# Design review: a nanobody against an Acinetobacter junii GIN domain-containing protein

The starting design is a 124-residue nanobody that sits against strands and loops of a GIN domain-containing protein from Acinetobacter junii, using both its CDRs and its framework.

Starting design: QVQLVESGGSLVQPGGSLRLSCAASGRFHMDTSWGWFRQAPGKEREFVAAITLGDASENYADSAKGRFTLSRDNTKNTVYLQMNSLKPDDTAVYYCAAHEEIAPPSKYVNDHYWGQGTQVTVSS

Target: GYYLSMILFCMLAAGNINLSGRIKNVDAKLSGTGTINLKNLICDIATLKLSGVGTIKSHVIESVTAKVSGVGDIKIYGNPIERNVSKSGLGKIKFK

Backbone model:
Amino acid sequence: GYYLSMILFCMLAAGNINLSGRIKNVDAKLSGTGTINLKNLICDIATLKLSGVGTIKSHVIESVTAKVSGVGDIKIYGNPIERNVSKSGLGKIKFK
Amino acid sequence: QVQLVESGGSLVQPGGSLRLSCAASGRFHMDTSWGWFRQAPGKEREFVAAITLGDASENYADSAKGRFTLSRDNTKNTVYLQMNSLKPDDTAVYYCAAHEEIAPPSKYVNDHYWGQGTQVTVSS
Repeated sequence: GYYLSMILFCMLAAGNINLSGRIKNVDAKLSGTGTINLKNLICDIATLKLSGVGTIKSHVIESVTAKVSGVGDIKIYGNPIERNVSKSGLGKIKFK
Repeated sequence: QVQLVESGGSLVQPGGSLRLSCAASGRFHMDTSWGWFRQAPGKEREFVAAITLGDASENYADSAKGRFTLSRDNTKNTVYLQMNSLKPDDTAVYYCAAHEEIAPPSKYVNDHYWGQGTQVTVSS
């Protein structure tokens, strides 16, 4: 099939997002309350920012940049080779 | 459930110091990040500083680095924020907060806690 090089921009104010598939780039920001569940959306490169309250899950196979500045956890699947993480909030960045 | 109670907010002059306290009413069951946020009038609530209890790692916002220091008294189940060299821009309601890692499906137990806030005012 066709592999898209698009960046998925995901901003959540409330509720839950759950996506699946295959994409090259993900840019996900949780600035409200809820869950961004991209565990079944396999990507090469992800930027994940948790500035609100909740959980971000992402499946990343090459490179991830992740920051928690709010309250909650970022869970990263796929064992990416390049890992850039920072914590300035409450919670953890975990590799599954 | 854990309840968080802040104290120590006051009016101080620029350059002054304050120590905020946050007492927890019970024990955290899982690893916990425990610390402080603040909210100034007309601004979004922002992270200040926190300690992660399992590895004792400390994290500070850029605005707090070099001026604010976390400490903890395990005997009193209390976390402190020592604030030095205070500036008018530090004026805000300071909230104690905690996030406890809870494995699914523990949806009957809160995984985050907030205090009521304590007012810090820095003015001449």

Numbering is sequential along each chain and follows no antibody scheme. All structures and outcomes here are computer predictions, not measurements.

The binder's Ser33, Phe37, Ala50 and His99 gather around the target's Leu90, while Phe37, His99 and Trp114 cover target Val71. Binder Phe47 rests on target Ser88 and Gly89, and binder His112 on target Val53. Among the polar contacts, the binder's Asp31 and Glu101 form salt bridges with the target's Lys92 and Lys94 respectively.

Each round alters the parent sequence, meaning the best design up to that point.

## CDR1, CDR2 and the start of CDR3

Round 1 makes D31Y/H99Y and ranks lower than the starting design. The changes remove the binder's salt bridge to target Lys92 and enlarge the ring lying on target Val71, Gly72 and Leu90. The variant cannot be placed reliably, so its contacts are unknown and neither change can be singled out.

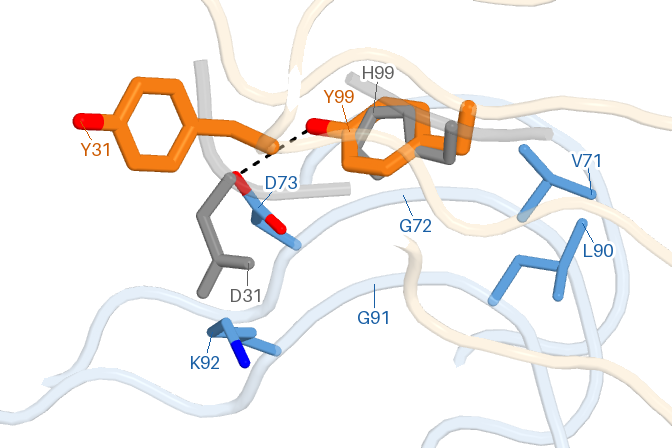
D31Y/H99Y near target Val71, Asp73, Leu90 and Lys92, with old side chains in gray, new ones in orange and target residues in blue. Throughout, dashed lines are the polar contacts of just the one model drawn; only those that persist from model to model count as bonds in the text.

In round 2, N59L/A97F scores below the parent sequence. The binder's Asn59 only grazes target Lys87 and Ser88, as Ala97 does target Leu90. Larger hydrophobic side chains can fill gaps, but no dependable pose emerges here, so light contact may not mean spare room.

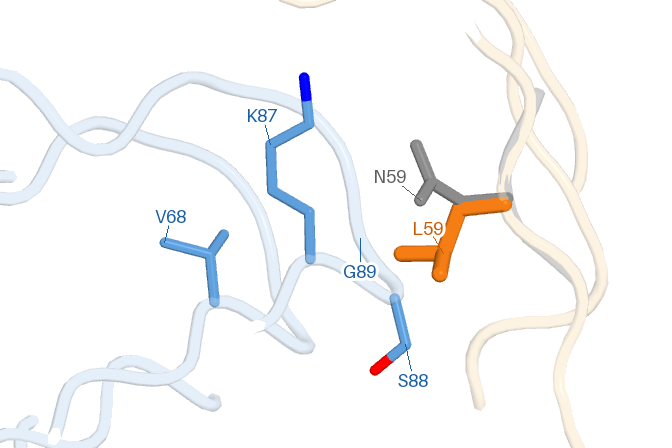
N59L, with the variant laid onto the earlier pose, beside target Lys87, Ser88 and Gly89.

Round 3 brings S33E/H99Y, which ranks far higher and becomes the parent sequence. Binder Glu33 keeps serine's contact with target Leu90 and its hydrogen bond to the Gly91 backbone, and adds salt bridges to Lys87 and Lys92. Binder Asp31 gives up its own bridge to that last lysine.

Like histidine, binder Tyr99 covers target Val71, Gly72 and Leu90 and hydrogen-bonds to Asp73, but it also lies against Asp73 and Gly91. An acid between lysines and a broad ring over glycines both make chemical sense. Since H99Y is also part of round 1, the tyrosine alone cannot be credited.

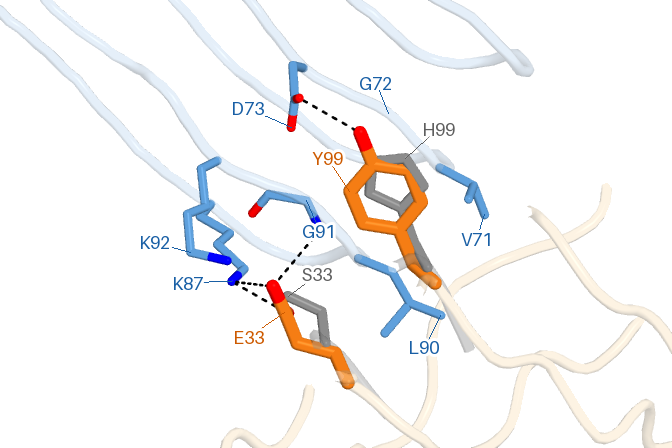
S33E/H99Y among target Val71, Asp73, Lys87, Leu90 and Lys92.

## Around the target's Val71, Asp73 and Leu90

Y99K/H112D, in round 4, is predicted to be very harmful. The binder rings that cover target Val71, Leu90 and Val53 give way to charged side chains, and the complex has no reliable structure. Lysine could in principle pair with target Asp73, but burying charge against these hydrophobic residues is probably costly.

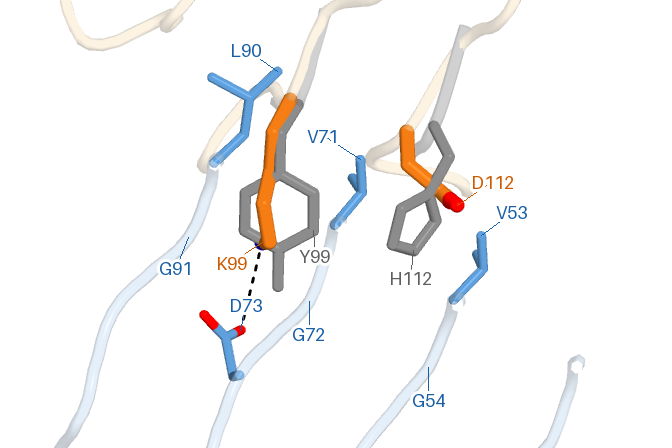
Y99K/H112D with target Val53, Val71, Asp73 and Leu90.

Round 5 tries E101S/N110D, which ranks about level with the parent sequence and is not kept. Serine at binder position 101 loses the salt bridge to target Lys94 but also removes a negative charge close to target Asp73, and these effects may cancel. Binder position 110 makes no lasting contact as either asparagine or aspartate.

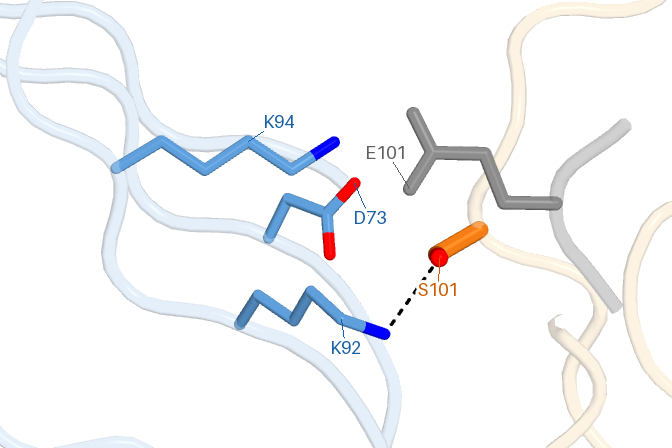
E101S beside target Asp73, Lys92 and Lys94.

With E33Y/A97M, round 6 scores far below the parent sequence. Binder Tyr33 lies on target Val71 and Leu90 without glutamate's salt bridges, and binder Met97 reaches target Val53 and Val71. The nanobody shifts: its Phe37 leaves target Leu90, and its Tyr99 loses the hydrogen bond to target Asp73. The new hydrophobic contacts apparently do not repay the loss of the polar ones.

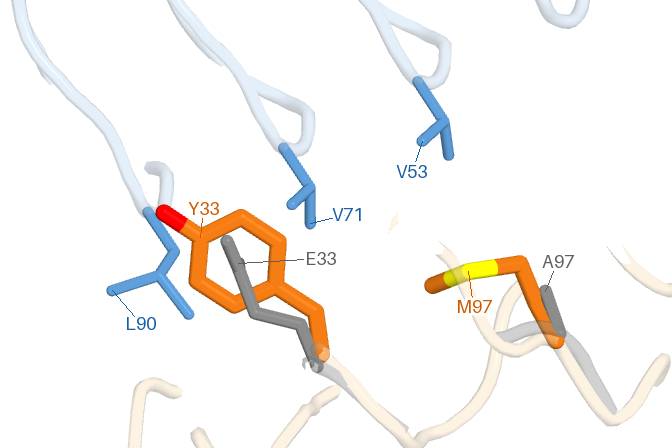
E33Y/A97M, with the old binder laid onto the new pose, near target Val53, Val71 and Leu90.

Round 7, A97F/A98H, is expected to hurt badly. Both binder alanines only brush target Leu90, and with rings in their place no trustworthy pose is found. Bulk at the base of CDR3 may crowd the interface or disturb the nanobody's own packing.

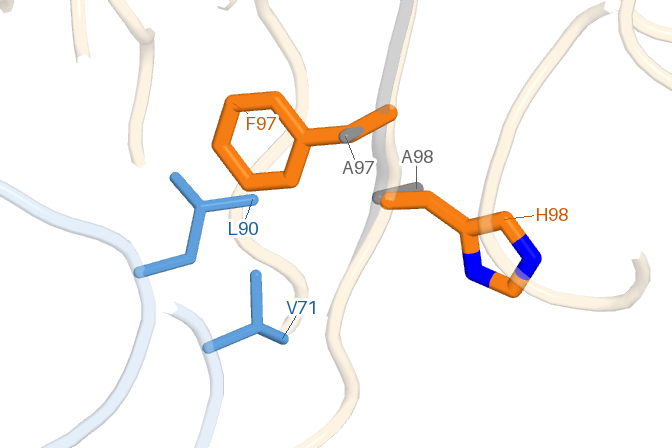
A97F/A98H, with the variant laid onto the earlier pose, near target Val71 and Leu90.

D31K/Y99R ranks lower in round 8. Binder Asp31 is by now only in marginal contact with target Lys92, and the lysine replacing it finds no steady partner. Binder Arg99 still covers target Val71, Gly72, Leu90 and Gly91, and forms a salt bridge with Asp73. A flat ring may suit this surface better, or the added positive charge may be unwelcome near the target's lysines.

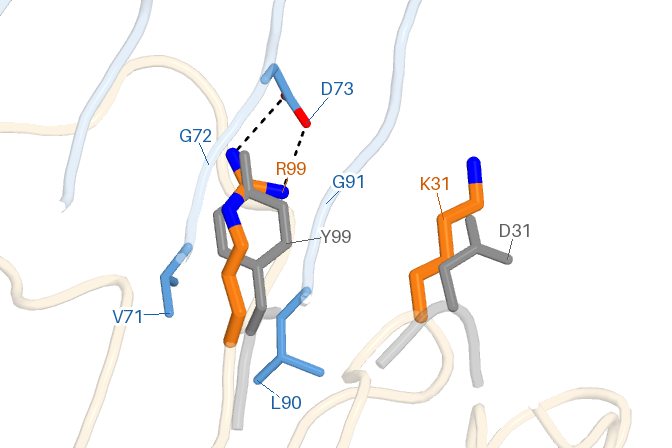
D31K/Y99R with target Val71, Gly72, Asp73, Leu90 and Gly91.

Round 9 introduces E33Q/E101R and scores far below the parent sequence. Binder Gln33 retains the contacts with target Leu90 and Gly91, but a hydrogen bond to Lys87 is all that replaces the salt bridges. Binder Arg101 trades the bridge to target Lys94 for a positive charge near Lys92 and Lys94. With the packing at position 33 preserved, electrostatics is the likely cause, though each change's share is unknown.

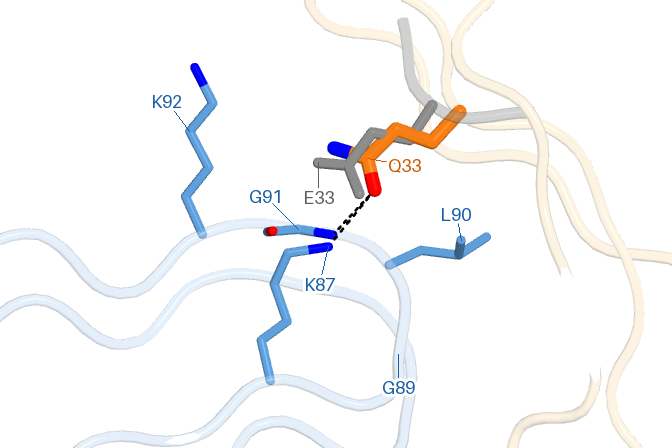
E33Q beside target Lys87, Leu90, Gly91 and Lys92.

In round 10, A50P/A97L is predicted to be strongly harmful. Each binder alanine lightly touches target Leu90 in the parent sequence, and the variant has no convincing placement. Proline may distort the strand leading into CDR2, or leucine may be too large, but there are no contacts to settle the matter.

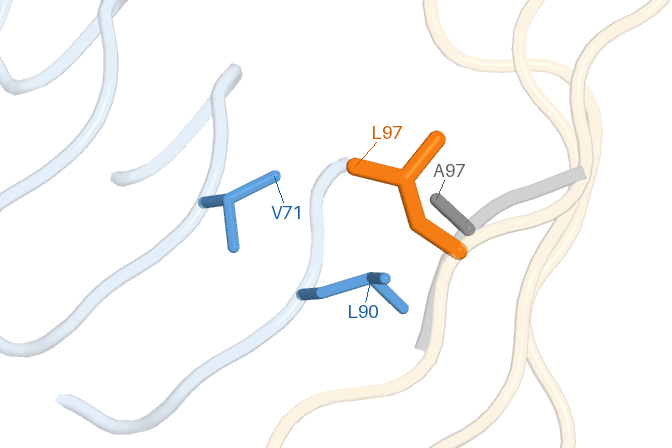
A97L next to target Val71 and Leu90.

Y99Q/H112M follows in round 11 and ranks far lower. The binder loses the tyrosine spanning target Val71, Asp73 and Leu90, along with the histidine on Val53, and its pose becomes uncertain. These replacements are neutral, unlike those of round 4, which suggests that losing the rings matters apart from any added charge.

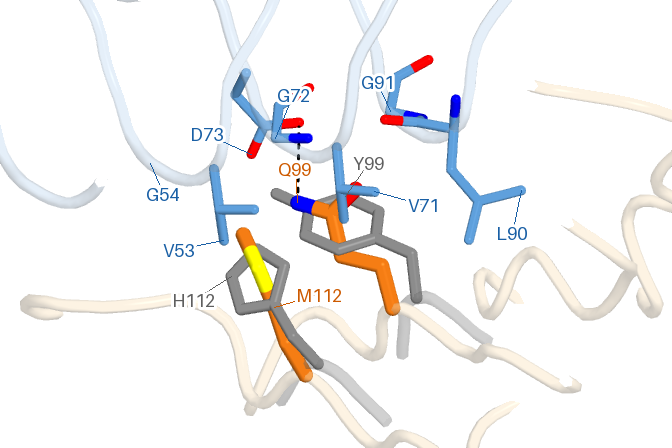
Y99Q/H112M near target Val53, Val71, Asp73 and Leu90.

Round 12 pairs Y99A/N110F and is expected to hurt a great deal. Binder Phe110 gains contact with target Val53 and Val71, where asparagine had no steady partner. Binder Ala99, however, touches only target Leu90, giving up the rest of tyrosine's footprint and its hydrogen bond. That central loss plausibly outweighs the new packing.

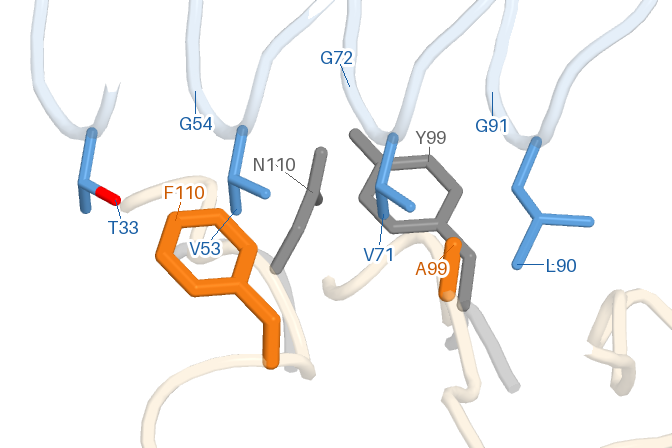
Y99A/N110F with target Val53, Val71, Gly72 and Leu90.

## The later part of CDR3 and the target strands

Y108D/N110F, in round 13, scores above the parent sequence and replaces it. Neither old residue holds a steady contact. Binder Asp108 now forms salt bridges with target Lys75, Lys94 and Lys96, and also packs against Lys75 and makes a backbone hydrogen bond with it. Binder Phe110 settles on target Gly54, Gly72 and Asp73, while binder Tyr99 extends its contact to target Lys92.

An idle stretch of loop thus joins the interface, with an acid facing clustered lysines and a ring where glycines leave the backbone accessible. Either change, or both, could account for the gain.

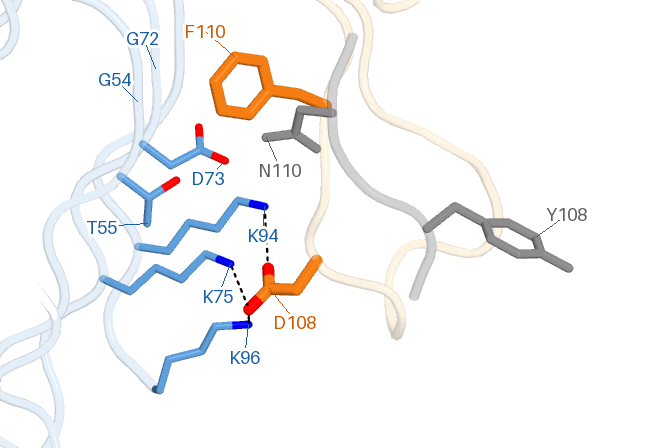
Y108D/N110F among target Gly54, Gly72, Lys75, Lys94 and Lys96.

Round 14 makes V109D/H112A, which is predicted to be helpful and is carried forward. Binder position 109 has no stable contact before or after, and Ala112 merely skims target Val53 and Val71, where histidine rested on Val53. Binder Glu101 is no longer close to the like charge of target Asp73, and binder Asp108 stops packing on target Lys75 while keeping its salt bridges. The contacts do not clearly explain the gain, although reduced repulsion or a more negative loop might contribute.

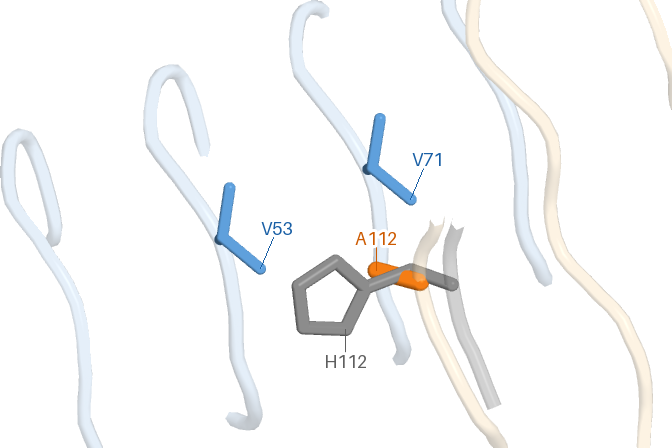
H112A beside target Val53 and Val71.

In round 15, D108Y/F110V ranks far lower than the new parent sequence. Restoring the binder's Tyr108 removes that position's links to target Lys75, Lys94 and Lys96, and the smaller Val110 reaches only target Asp73. Binder Asp109 picks up salt bridges to target Lys57 and Lys75, apparently without compensating, and binder Glu101 is again near target Asp73. The result supports the value of the pair from round 13.

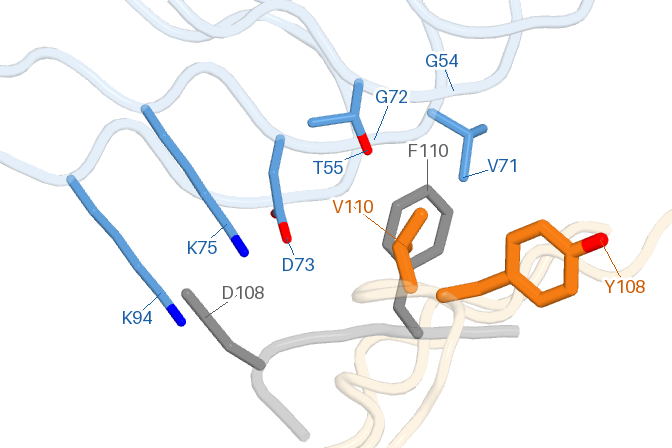
D108Y/F110V with target Gly54, Gly72, Asp73, Lys75 and Lys94.

A97V/D108Q is predicted to be very harmful in round 16. The neutral binder Gln108 holds none of aspartate's contacts with the target lysines. The pose shifts, and binder Val97 grazes target Val53, whereas alanine grazed Leu90. Lost charge is a plausible cause, but so is added bulk at position 97.

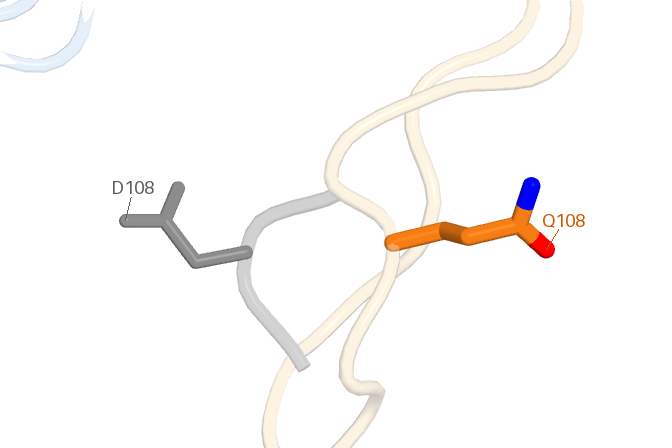
D108Q, with the old binder laid onto the new pose and no target residue close enough to draw.

Round 17 tests Y99R/A112E and scores far below the parent sequence. Binder Arg99 again pairs with target Asp73, but it loses Gly72 and brings positive charge near Lys92 and Lys94. Binder Glu33 also loses its bridge to target Lys92, while Glu112 sets an acid against the target's hydrophobic Val53. As in round 8, the new salt bridge seems too little to offset what accompanies it.

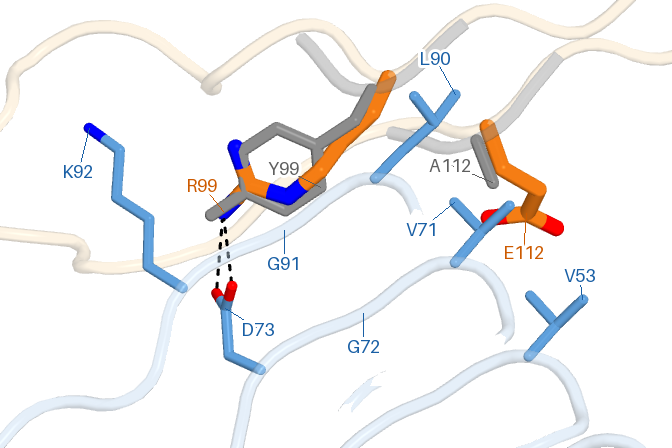
Y99R/A112E near target Val53, Val71, Asp73, Leu90 and Lys92.

## CDR1 and the target's Lys87 to Lys92 segment

F28T/E33G, in round 18, is expected to hurt severely. Binder Phe28 has no steady target contact, whereas Glu33 engages target Lys87, Leu90, Gly91 and Lys92. The variant yields no reliable pose. Losing the glutamate is the simplest explanation, though either change could also alter the shape of CDR1.

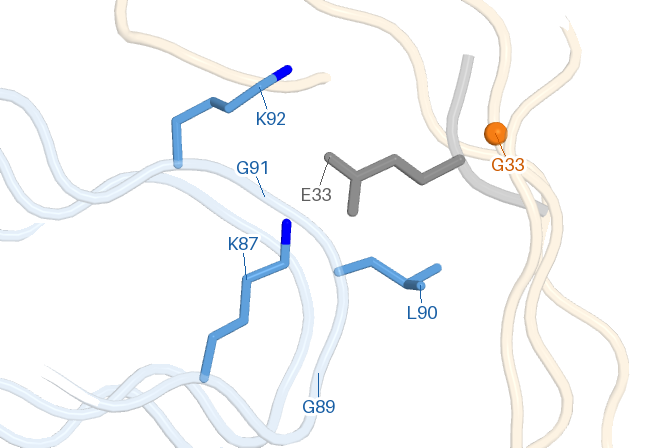
E33G, with the variant laid onto the earlier pose, beside target Lys87, Leu90 and Lys92.

Round 19 combines E33G/E101L and ranks far lower, leaving the parent sequence in place. The binder loses the acids that pair with target Lys87, Lys92 and Lys94, and it cannot be positioned with confidence. Together with round 9, this suggests that these lysines need negatively charged partners.

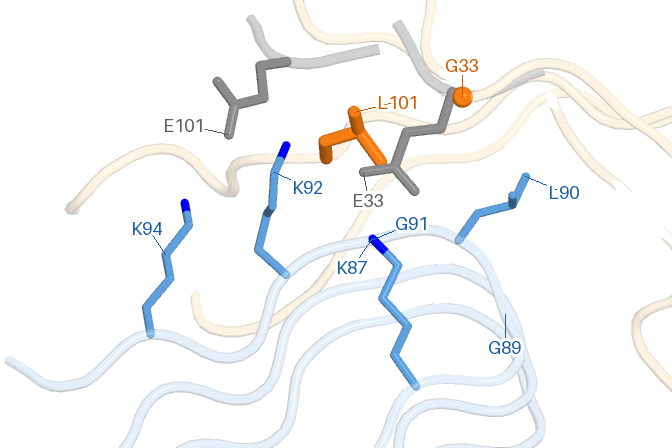
E33G/E101L, with the variant laid onto the earlier pose, near target Lys87, Leu90, Lys92 and Lys94.

## The whole interface

The best design is the one from round 14, carrying S33E/H99Y/Y108D/V109D/N110F/H112A. It ranks far higher than the starting design, and its interface is predicted with confidence.

Final design: QVQLVESGGSLVQPGGSLRLSCAASGRFHMDTEWGWFRQAPGKEREFVAAITLGDASENYADSAKGRFTLSRDNTKNTVYLQMNSLKPDDTAVYYCAAYEEIAPPSKDDFDAYWGQGTQVTVSS

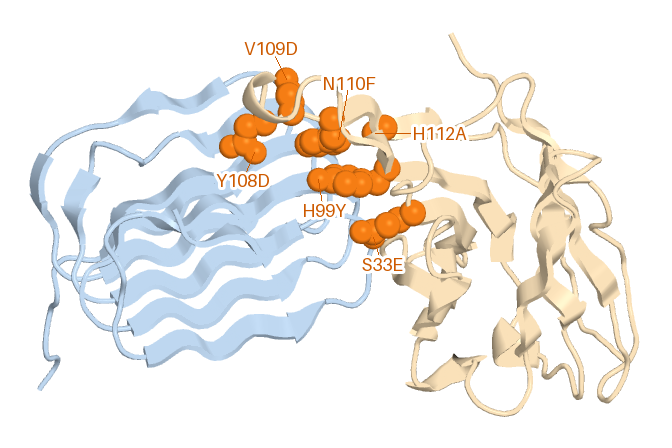
The final complex, with the target in pale blue, the binder in pale orange and side chains that differ from the start as orange spheres.

The predictions favor a binder with an aromatic center and acidic edges. At the center, binder Tyr99 spans target Val71 and Leu90 while hydrogen-bonding to Asp73, and binder Phe110 covers target Gly54 and Gly72. The framework's Phe37, Phe47 and Trp114 complete the packing, although no round varies them.

At the edges, the models prefer binder Glu33 for target Lys87 and Lys92, and binder Asp108 for target Lys75, Lys94 and Lys96. Binder Glu101 also pairs with target Lys94 but appears more dispensable. The binder's Asp109 and Ala112 are favored together, for unclear reasons.

Because every round makes paired changes, preferences at single positions remain inferences. With that limit, the predictions argue against replacing the binder's Tyr99 with a small, flexible or positive side chain, removing the acids at 33 or 108, or placing positive charge near the target's lysines. They also favor keeping alanine at binder position 97, since every variant with a larger residue there ranks lower.